Target sequence (DUF3850 domain-containing protein, Syntrophaceae): MRHELKTDGDVFQAVLDGRKTYELRFDDRDYKIDDELLLREVKYTGEEMRNGKPLVYTGSAILVRVTHILRGPAYGLMEGWVIMSIIRAVKDSQE

Starting nanobody sequence: QVQLQESGGGLVQPGGSLRLSCAASGRSIDIYLASWFRQAPGKEREFVAVASRYKGRTFYADSVQGRFTVSRDDAKNTVYLQMNSLKPEDTAVYYCAISVDDRIFDADYYWGQGTQVTVSS

The two are predicted to dock like this:
Amino acid sequence: MRHELKTDGDVFQAVLDGRKTYELRFDDRDYKIDDELLLREVKYTGEEMRNGKPLVYTGSAILVRVTHILRGPAYGLMEGWVIMSIIRAVKDSQE
Amino acid sequence: QVQLQESGGGLVQPGGSLRLSCAASGRSIDIYLASWFRQAPGKEREFVAVASRYKGRTFYADSVQGRFTVSRDDAKNTVYLQMNSLKPEDTAVYYCAISVDDRIFDADYYWGQGTQVTVSS
Repeated sequence: MRHELKTDGDVFQAVLDGRKTYELRFDDRDYKIDDELLLREVKYTGEEMRNGKPLVYTGSAILVRVTHILRGPAYGLMEGWVIMSIIRAVKDSQE
Repeated sequence: QVQLQESGGGLVQPGGSLRLSCAASGRSIDIYLASWFRQAPGKEREFVAVASRYKGRTFYADSVQGRFTVSRDDAKNTVYLQMNSLKPEDTAVYYCAISVDDRIFDADYYWGQGTQVTVSS
């Protein structure tokens, strides 16, 4: 299954740089191990959009694969929330 | 800049029903997760129910499944919790909580001040 997710620019860069290797989300999409996440970079933050900025995708995206899921409640993670371990899905194809 | 006001709490007998409401105020509110939590005296706050904007999906704690119904009226920025077949163990302060963004792994919930529900003979 592939899920499309909005990703703020600084977070997007952290995933791209290999510094952020997880996703923390409310599991309303029924995430499973081996699912793909298409992280689509957005121009404006959630706060900016609440303050009237439109949804604008920059056109950049990162495809990642879910390799492990920690499901709340646990470790302060609330019920319904998940932490997903992710890896870049394109590393072994054709960079 | 989102303010939440719960209402509809009170004293009710076992087997009774209550409907909680939560009005969100603020300009351009875009509720993503519309949630209810509760806290009984001496206990940690616990999840009760959530209505996600994603495909209108709803989720419930096992202890309330089949008895409680969460709903939302996005035109009025209002969240509801219909509580049926109430039991003494449902006695708690009930908190409305909303999330305003589906990319909120680092965004917090906005919380109401709570409304008391007491189920007692």

The target site combined a hydrophobic patch (Leu24, Phe26, Met78, Trp81), charged strand and loop residues (Lys6, Asp8, Arg25, Asp28, Arg29, Glu79) and a helix bearing Arg50. All structures and binding effects described here were computed, not measured in a laboratory. Substitutions always refer to the binder, and numbering runs sequentially along each chain.

## Mutant 1

Tyr54Ile in CDR2 was combined with Arg103Asn and Tyr109Asp in CDR3. Tyr54 had rested on target Asp28 and Arg29, and Tyr109 on target Met78 and Trp81. Arg103 had touched target Lys6, paired with Asp8 and hydrogen-bonded to the Tyr44 backbone. The predicted effect was much weaker binding, so the starting design remained the running best. No reliable pose emerged, possibly because two aromatic contacts and a salt bridge were removed together.

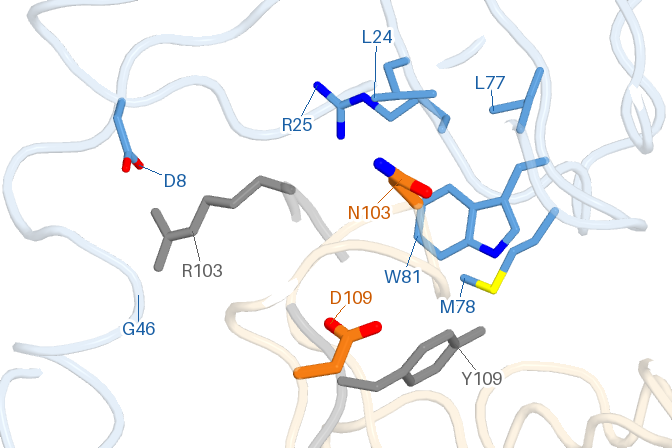
Arg103Asn and Tyr109Asp overlaid on the earlier pose near target Asp8, Met78 and Trp81, with old side chains gray, new ones orange and target residues blue. Dashes in these pictures mark polar contacts in a single prediction; the discussion ignores those that don't recur across predictions.

## Mutant 2

Ser52Asp, Arg103Thr and Tyr110Lys replaced, respectively, a hydrogen-bond partner of target Asp28, the salt-bridge partner of target Asp8 and a ring grazing target Arg50. Relative to the running best, computed affinity fell sharply. The complex could not be modelled confidently, but both target aspartates plausibly faced less complementary chemistry.

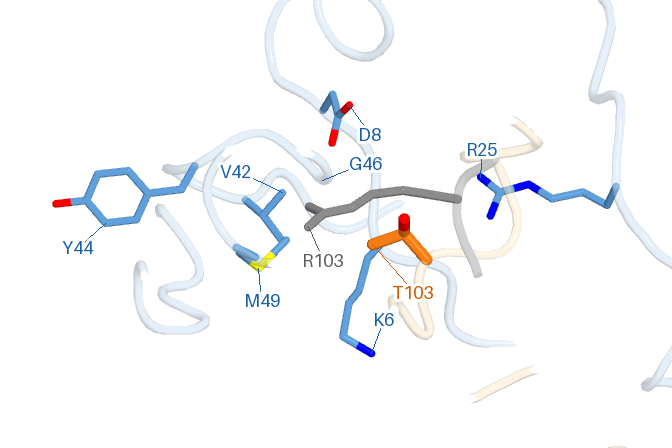
Arg103Thr with target Lys6, Asp8 and Tyr44.

## Mutant 3

Tyr54Ile and Tyr109Asp recurred, now with Arg103Tyr at the position facing target Lys6 and Asp8. If tested, this mutant was expected to fall far behind the running best. Its placement was uncertain, although tyrosine, like asparagine and threonine, could not supply arginine's positive charge.

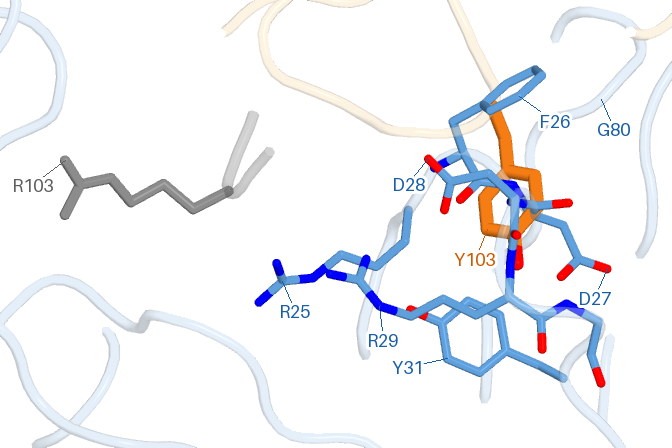
Arg103Tyr overlaid on the earlier pose, with target Arg25, Phe26, Asp28 and Arg29.

## Mutant 4

Tyr54Ile was joined by Val100Arg and Asp102Ser in CDR3. Val100 had lain against target Arg50, while Asp102 had formed salt bridges with target Lys6 and Arg29. Modelling flagged the mutant as much looser than the running best and gave no dependable pose. Adding a cation and removing an anion probably suited this basic surface poorly.

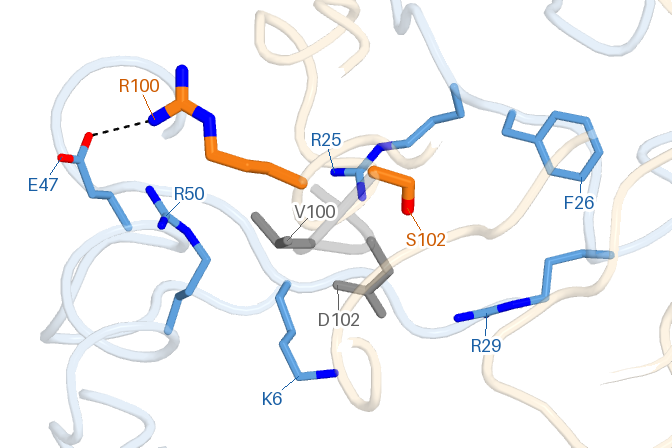
Asp102Ser and Val100Arg with target Lys6, Arg29 and Arg50.

## Mutant 5

Tyr54Val and Phe59Trp altered two CDR2 aromatics that had together covered target Phe26, Asp28 and Arg29. The prediction classed the pair as strongly affinity-reducing. Without a credible pose, lost packing at position 54 could not be distinguished from crowding at position 59.

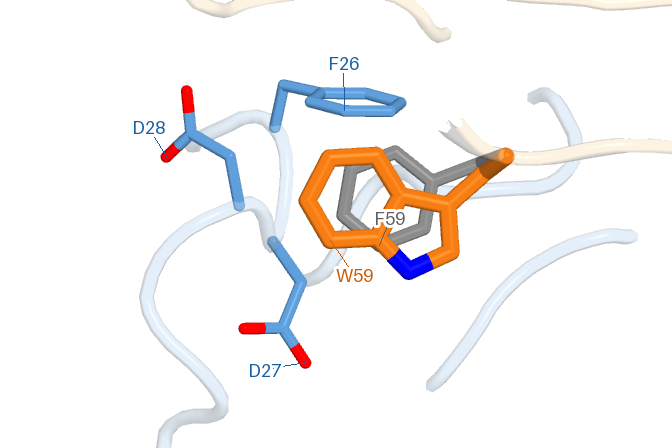
Phe59Trp overlaid on the earlier pose near target Phe26, Asp27 and Asp28.

## Mutant 6

Ser28Thr changed a CDR1 residue that had brushed target Arg50, and Asp108Tyr a CDR3 residue with no persistent partner. The predicted effect was stronger binding, and both substitutions entered the running best. Binder Thr28 made no lasting contact, whereas Tyr108 took over from Tyr109 against target Met78. An aromatic ring probably suited methionine better than a carboxylate did, although CDR2 contacts also shifted and neither substitution was examined alone.

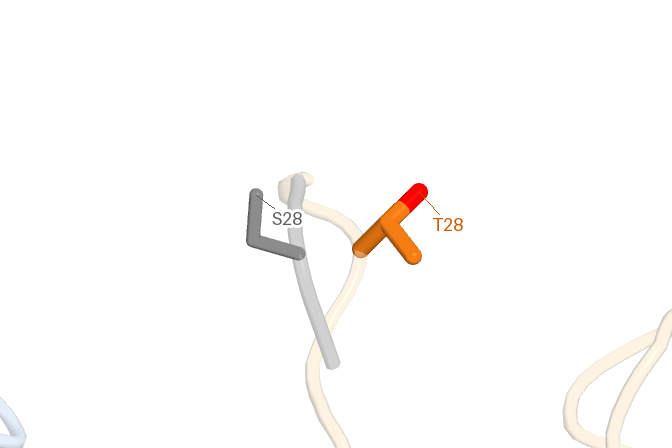
Ser28Thr, with the old binder overlaid on the new pose and no target residue near enough to draw.

## Mutant 7

Val50Arg replaced a CDR2 residue resting on target Phe26, and Asp102Trp the acid paired with target Lys6. Against the running best, they greatly lowered predicted affinity. No binding mode was resolved; a charge against the hydrophobic patch and a bulky ring in place of a salt bridge were both plausible causes.

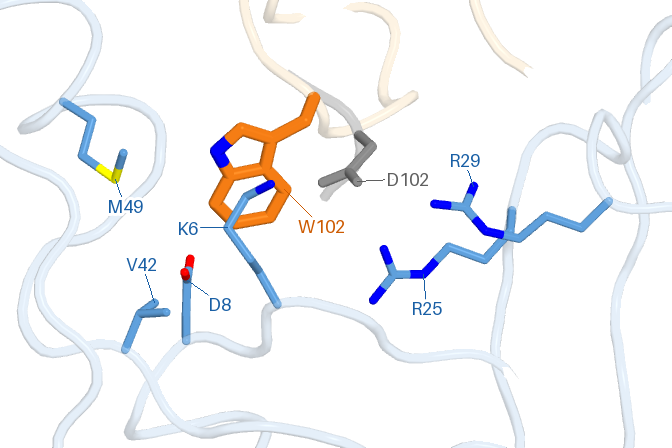
Asp102Trp overlaid on the earlier pose near target Lys6, Arg25 and Arg29.

## Mutant 8

Lys55Arg, Arg57Lys and Phe59Leu all lay in CDR2. Lys55 had lacked a stable partner, Arg57 had touched target Asp28 and hydrogen-bonded to the Asp27 backbone, and Phe59 had met target Phe26 and Gly80. The mutant was expected to come out ahead of the running best, and all three substitutions were carried forward. Arg55 remained free, Lys57 kept only the packing against target Asp28, and Leu59 lay against target Glu79. These contacts did not readily explain the gain.

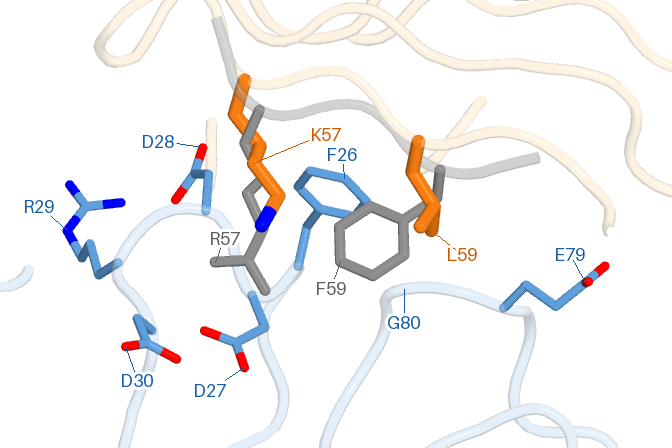
Phe59Leu and Arg57Lys with target Phe26, Asp27, Asp28 and Glu79.

## Mutant 9

Arg27Lys changed a CDR1 residue hydrogen-bonded to the backbone of target Asn51, and Ile104Lys a CDR3 residue nestled against target Leu24 and Trp81. Predicted binding was about level with the running best, which was retained. Neither lysine held a contact, and binder Asp102 lost a salt bridge to target Arg25. Why these losses cost so little was unclear.

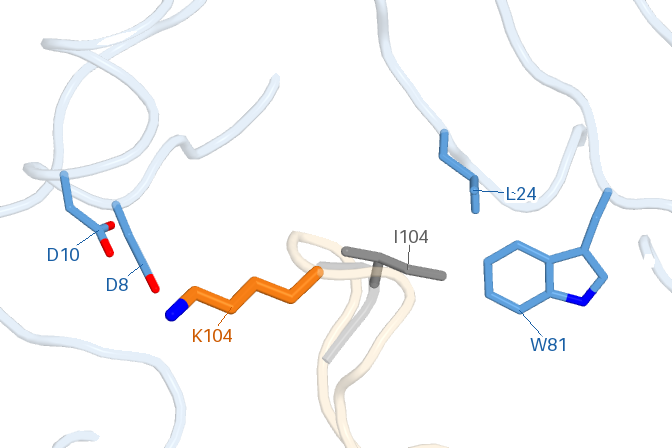
Ile104Lys with target Asp8, Asp10, Leu24 and Trp81.

## Mutant 10

Ser52Asp was paired with Ile104Val and Tyr110Ile. Ser52 had touched target Phe26 and hydrogen-bonded to Asp28; the other two had met the hydrophobic patch and skimmed target Arg50, respectively. The computed classification was affinity-reducing. Val104 and Ile110 made no stable contacts, and binder Tyr54 lost its packing. Asp52 sat beside target Asp28 and binder Arg55 beside target Arg29, suggesting repulsion between like charges.

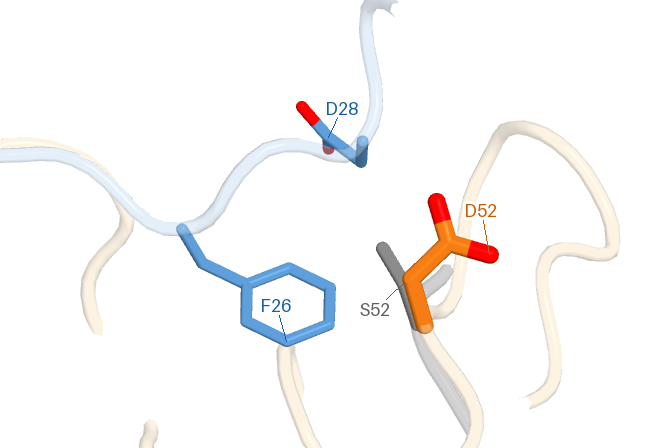
Ser52Asp with target Phe26 and Asp28.

## Mutant 11

Tyr54Ile and Tyr109Asp replaced rings lying against the target's Asp28–Arg29 loop and, by this stage, target Arg50. The expected effect was weaker binding. Ile54 kept both loop contacts, while Asp109 formed a salt bridge with target Arg50 as binder Asp106 lost its own, so the new pairing may merely have displaced an existing one. The milder decline than in mutants 1 and 3 hinted that keeping Arg103 mattered, although the backgrounds differed.

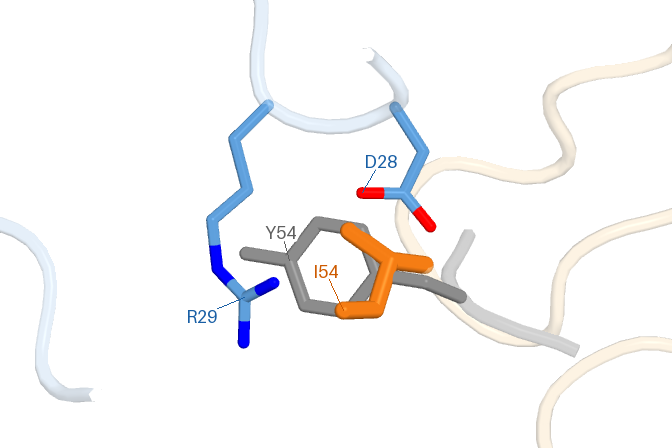
Tyr54Ile with target Asp28 and Arg29.

## Mutant 12

Arg103Ala, Asp106His and Tyr108Ile changed the CDR3 partners of target Asp8, Arg50 and Met78, respectively. With the running best as baseline, modelled affinity decreased. Ala103 retained only its contact with target Lys6, and His106 and Ile108 scarcely reached the target. The loss of salt bridges and aromatic packing probably outweighed new contacts between binder Ile104 and target Asp8 and Val11.

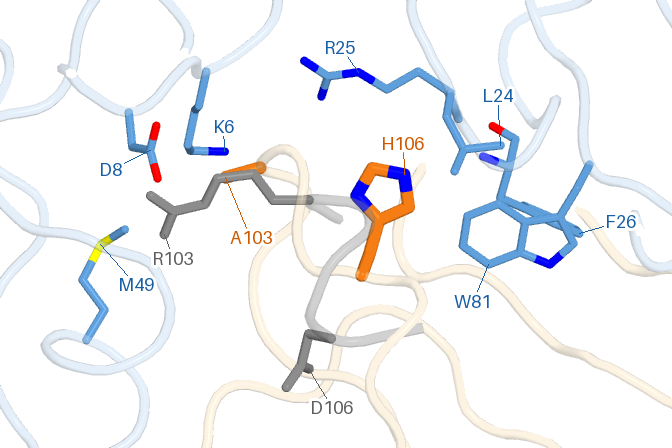
Arg103Ala and Asp106His with target Lys6, Asp8, Leu24 and Trp81.

## Mutant 13

Ser52Ala and Tyr108Arg replaced the serine bonded to target Asp28 and the ring on target Met78. In a binding test, the mutant was predicted to trail the running best by a wide margin. Ala52 preserved the packing but not the hydrogen bond, and Arg108 approached target Arg50. The missing hydroxyl, repulsion between the arginines, or both could have been responsible.

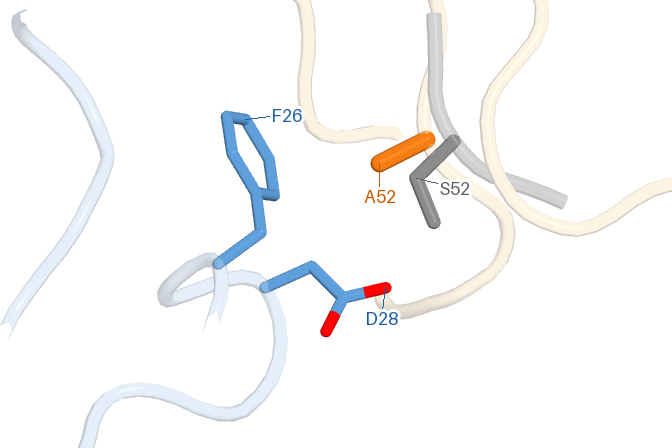
Ser52Ala with target Phe26 and Asp28.

## Mutant 14

Leu33Gly altered the CDR1 residue seated on target Phe26 and Trp81, and Tyr54Trp the ring over target Asp28 and Arg29. The calculation marked the pair as far looser than the running best and found no convincing pose. Glycine presumably left a gap over the hydrophobic patch, while the larger indole may have fitted the loop poorly.

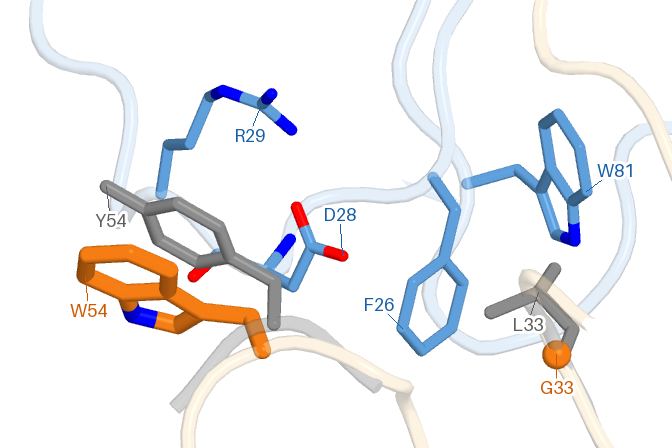
Tyr54Trp and Leu33Gly overlaid on the earlier pose near target Phe26, Asp28, Arg29 and Trp81.

## Mutant 15

Arg27Asp and Ser52Asn changed the hydrogen-bond partners of target Asn51 and Asp28. The mutant was predicted to be affinity-reducing. Binder Asp27 had no regular partner, Asn52 touched only target Phe26, and several neighbouring CDR2 contacts disappeared. Because mutant 9 had tolerated losing the bond to target Asn51, a poor fit of the larger asparagine seemed plausible, though the charge reversal could also have contributed.

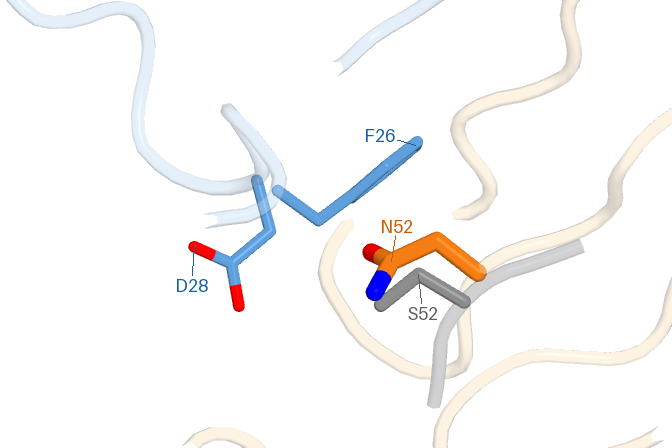
Ser52Asn with target Phe26 and Asp28.

## Mutant 16

Leu33Ser, at the contact with target Phe26 and Trp81, accompanied Tyr108Trp and Tyr109Trp, at the contacts with target Met78 and Arg50. The computed effect was much weaker binding, with no well-defined pose. As in mutant 14, removing leucine may have uncovered the hydrophobic patch, but crowding by the tryptophans could not be excluded.

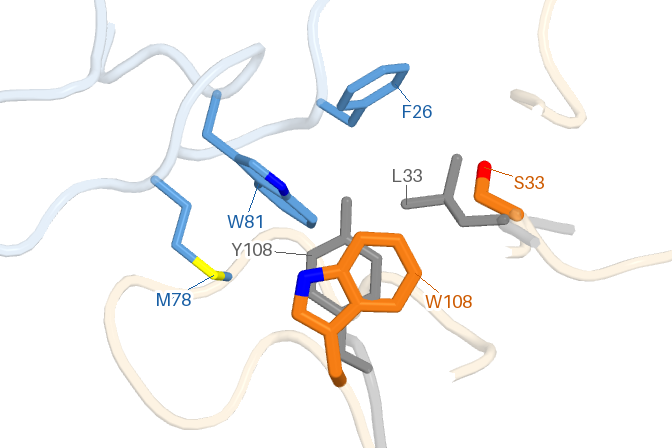
Tyr108Trp and Leu33Ser overlaid on the earlier pose near target Phe26, Met78 and Trp81.

## Mutant 17

Ile104Pro and Phe105Gln changed adjacent CDR3 residues, the first resting on target Leu24 and Trp81 and the second only grazing target Arg50. Modelling flagged the mutant as tighter than the running best, and both substitutions were kept. Pro104 still met target Leu24, Gln105 lightly touched target Asp8 and Val11, and binder Asp101 gained a salt bridge to target Lys6. Proline may have stiffened the loop in a favorable shape, while glutamine replaced a little-used hydrophobic ring.

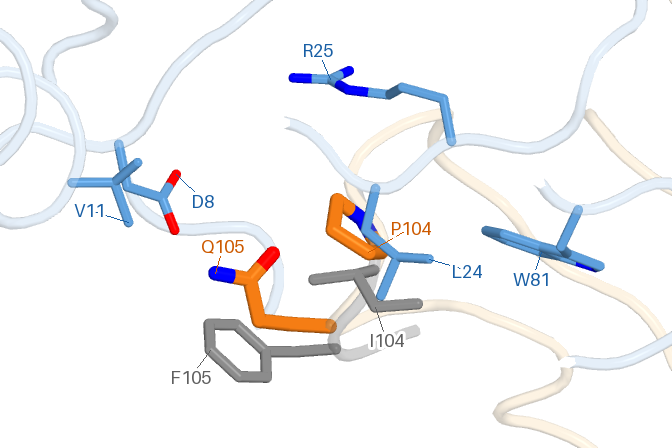
Ile104Pro and Phe105Gln with target Asp8, Val11, Leu24 and Trp81.

## Final design and target preferences

Mutant 17 was the overall best and was predicted to bind far better than the starting design. It carried Ser28Thr, Lys55Arg, Arg57Lys, Phe59Leu, Ile104Pro, Phe105Gln and Asp108Tyr.

Final nanobody sequence: QVQLQESGGGLVQPGGSLRLSCAASGRTIDIYLASWFRQAPGKEREFVAVASRYRGKTLYADSVQGRFTVSRDDAKNTVYLQMNSLKPEDTAVYYCAISVDDRPQDAYYYWGQGTQVTVSS

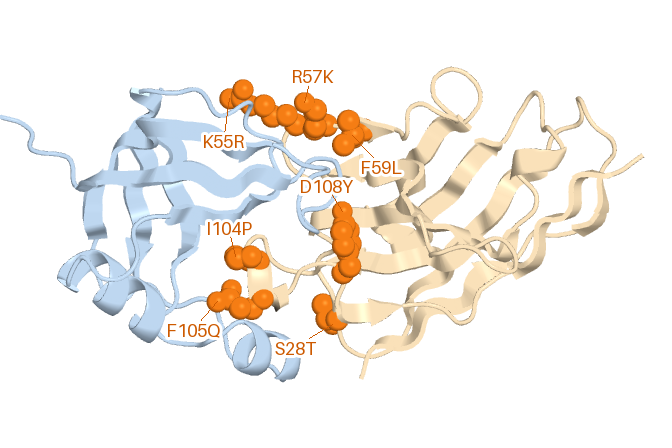
The final complex, with the target pale blue, the binder pale orange and side chains differing from the start shown as orange spheres.

Because substitutions were always grouped, preferences at single positions remained inferences. The predictions favored hydrophobic cover for target Leu24, Phe26, Met78 and Trp81, supplied by binder Leu33, Phe37, Val50, Pro104, Ala107 and Tyr108. At the target's Asp28–Arg29 loop, they favored a small hydroxyl side chain at binder position 52, alongside tyrosines at 32 and 54. In CDR3, they favored complementary charges: Asp101 and Asp102 facing the target's Lys6, Arg25 and Arg29 cluster, Arg103 facing target Asp8, and Asp106 facing target Arg50, against which binder Val100 and Tyr109 also packed.

Binder positions 28, 55, 57, 59, 104 and 105 accepted some variation. The predictions disfavored combinations that shrank Leu33, replaced Ser52 or Tyr54, removed the charge at 102 or 103, or placed an acid beside target Asp28 or a base beside target Arg50.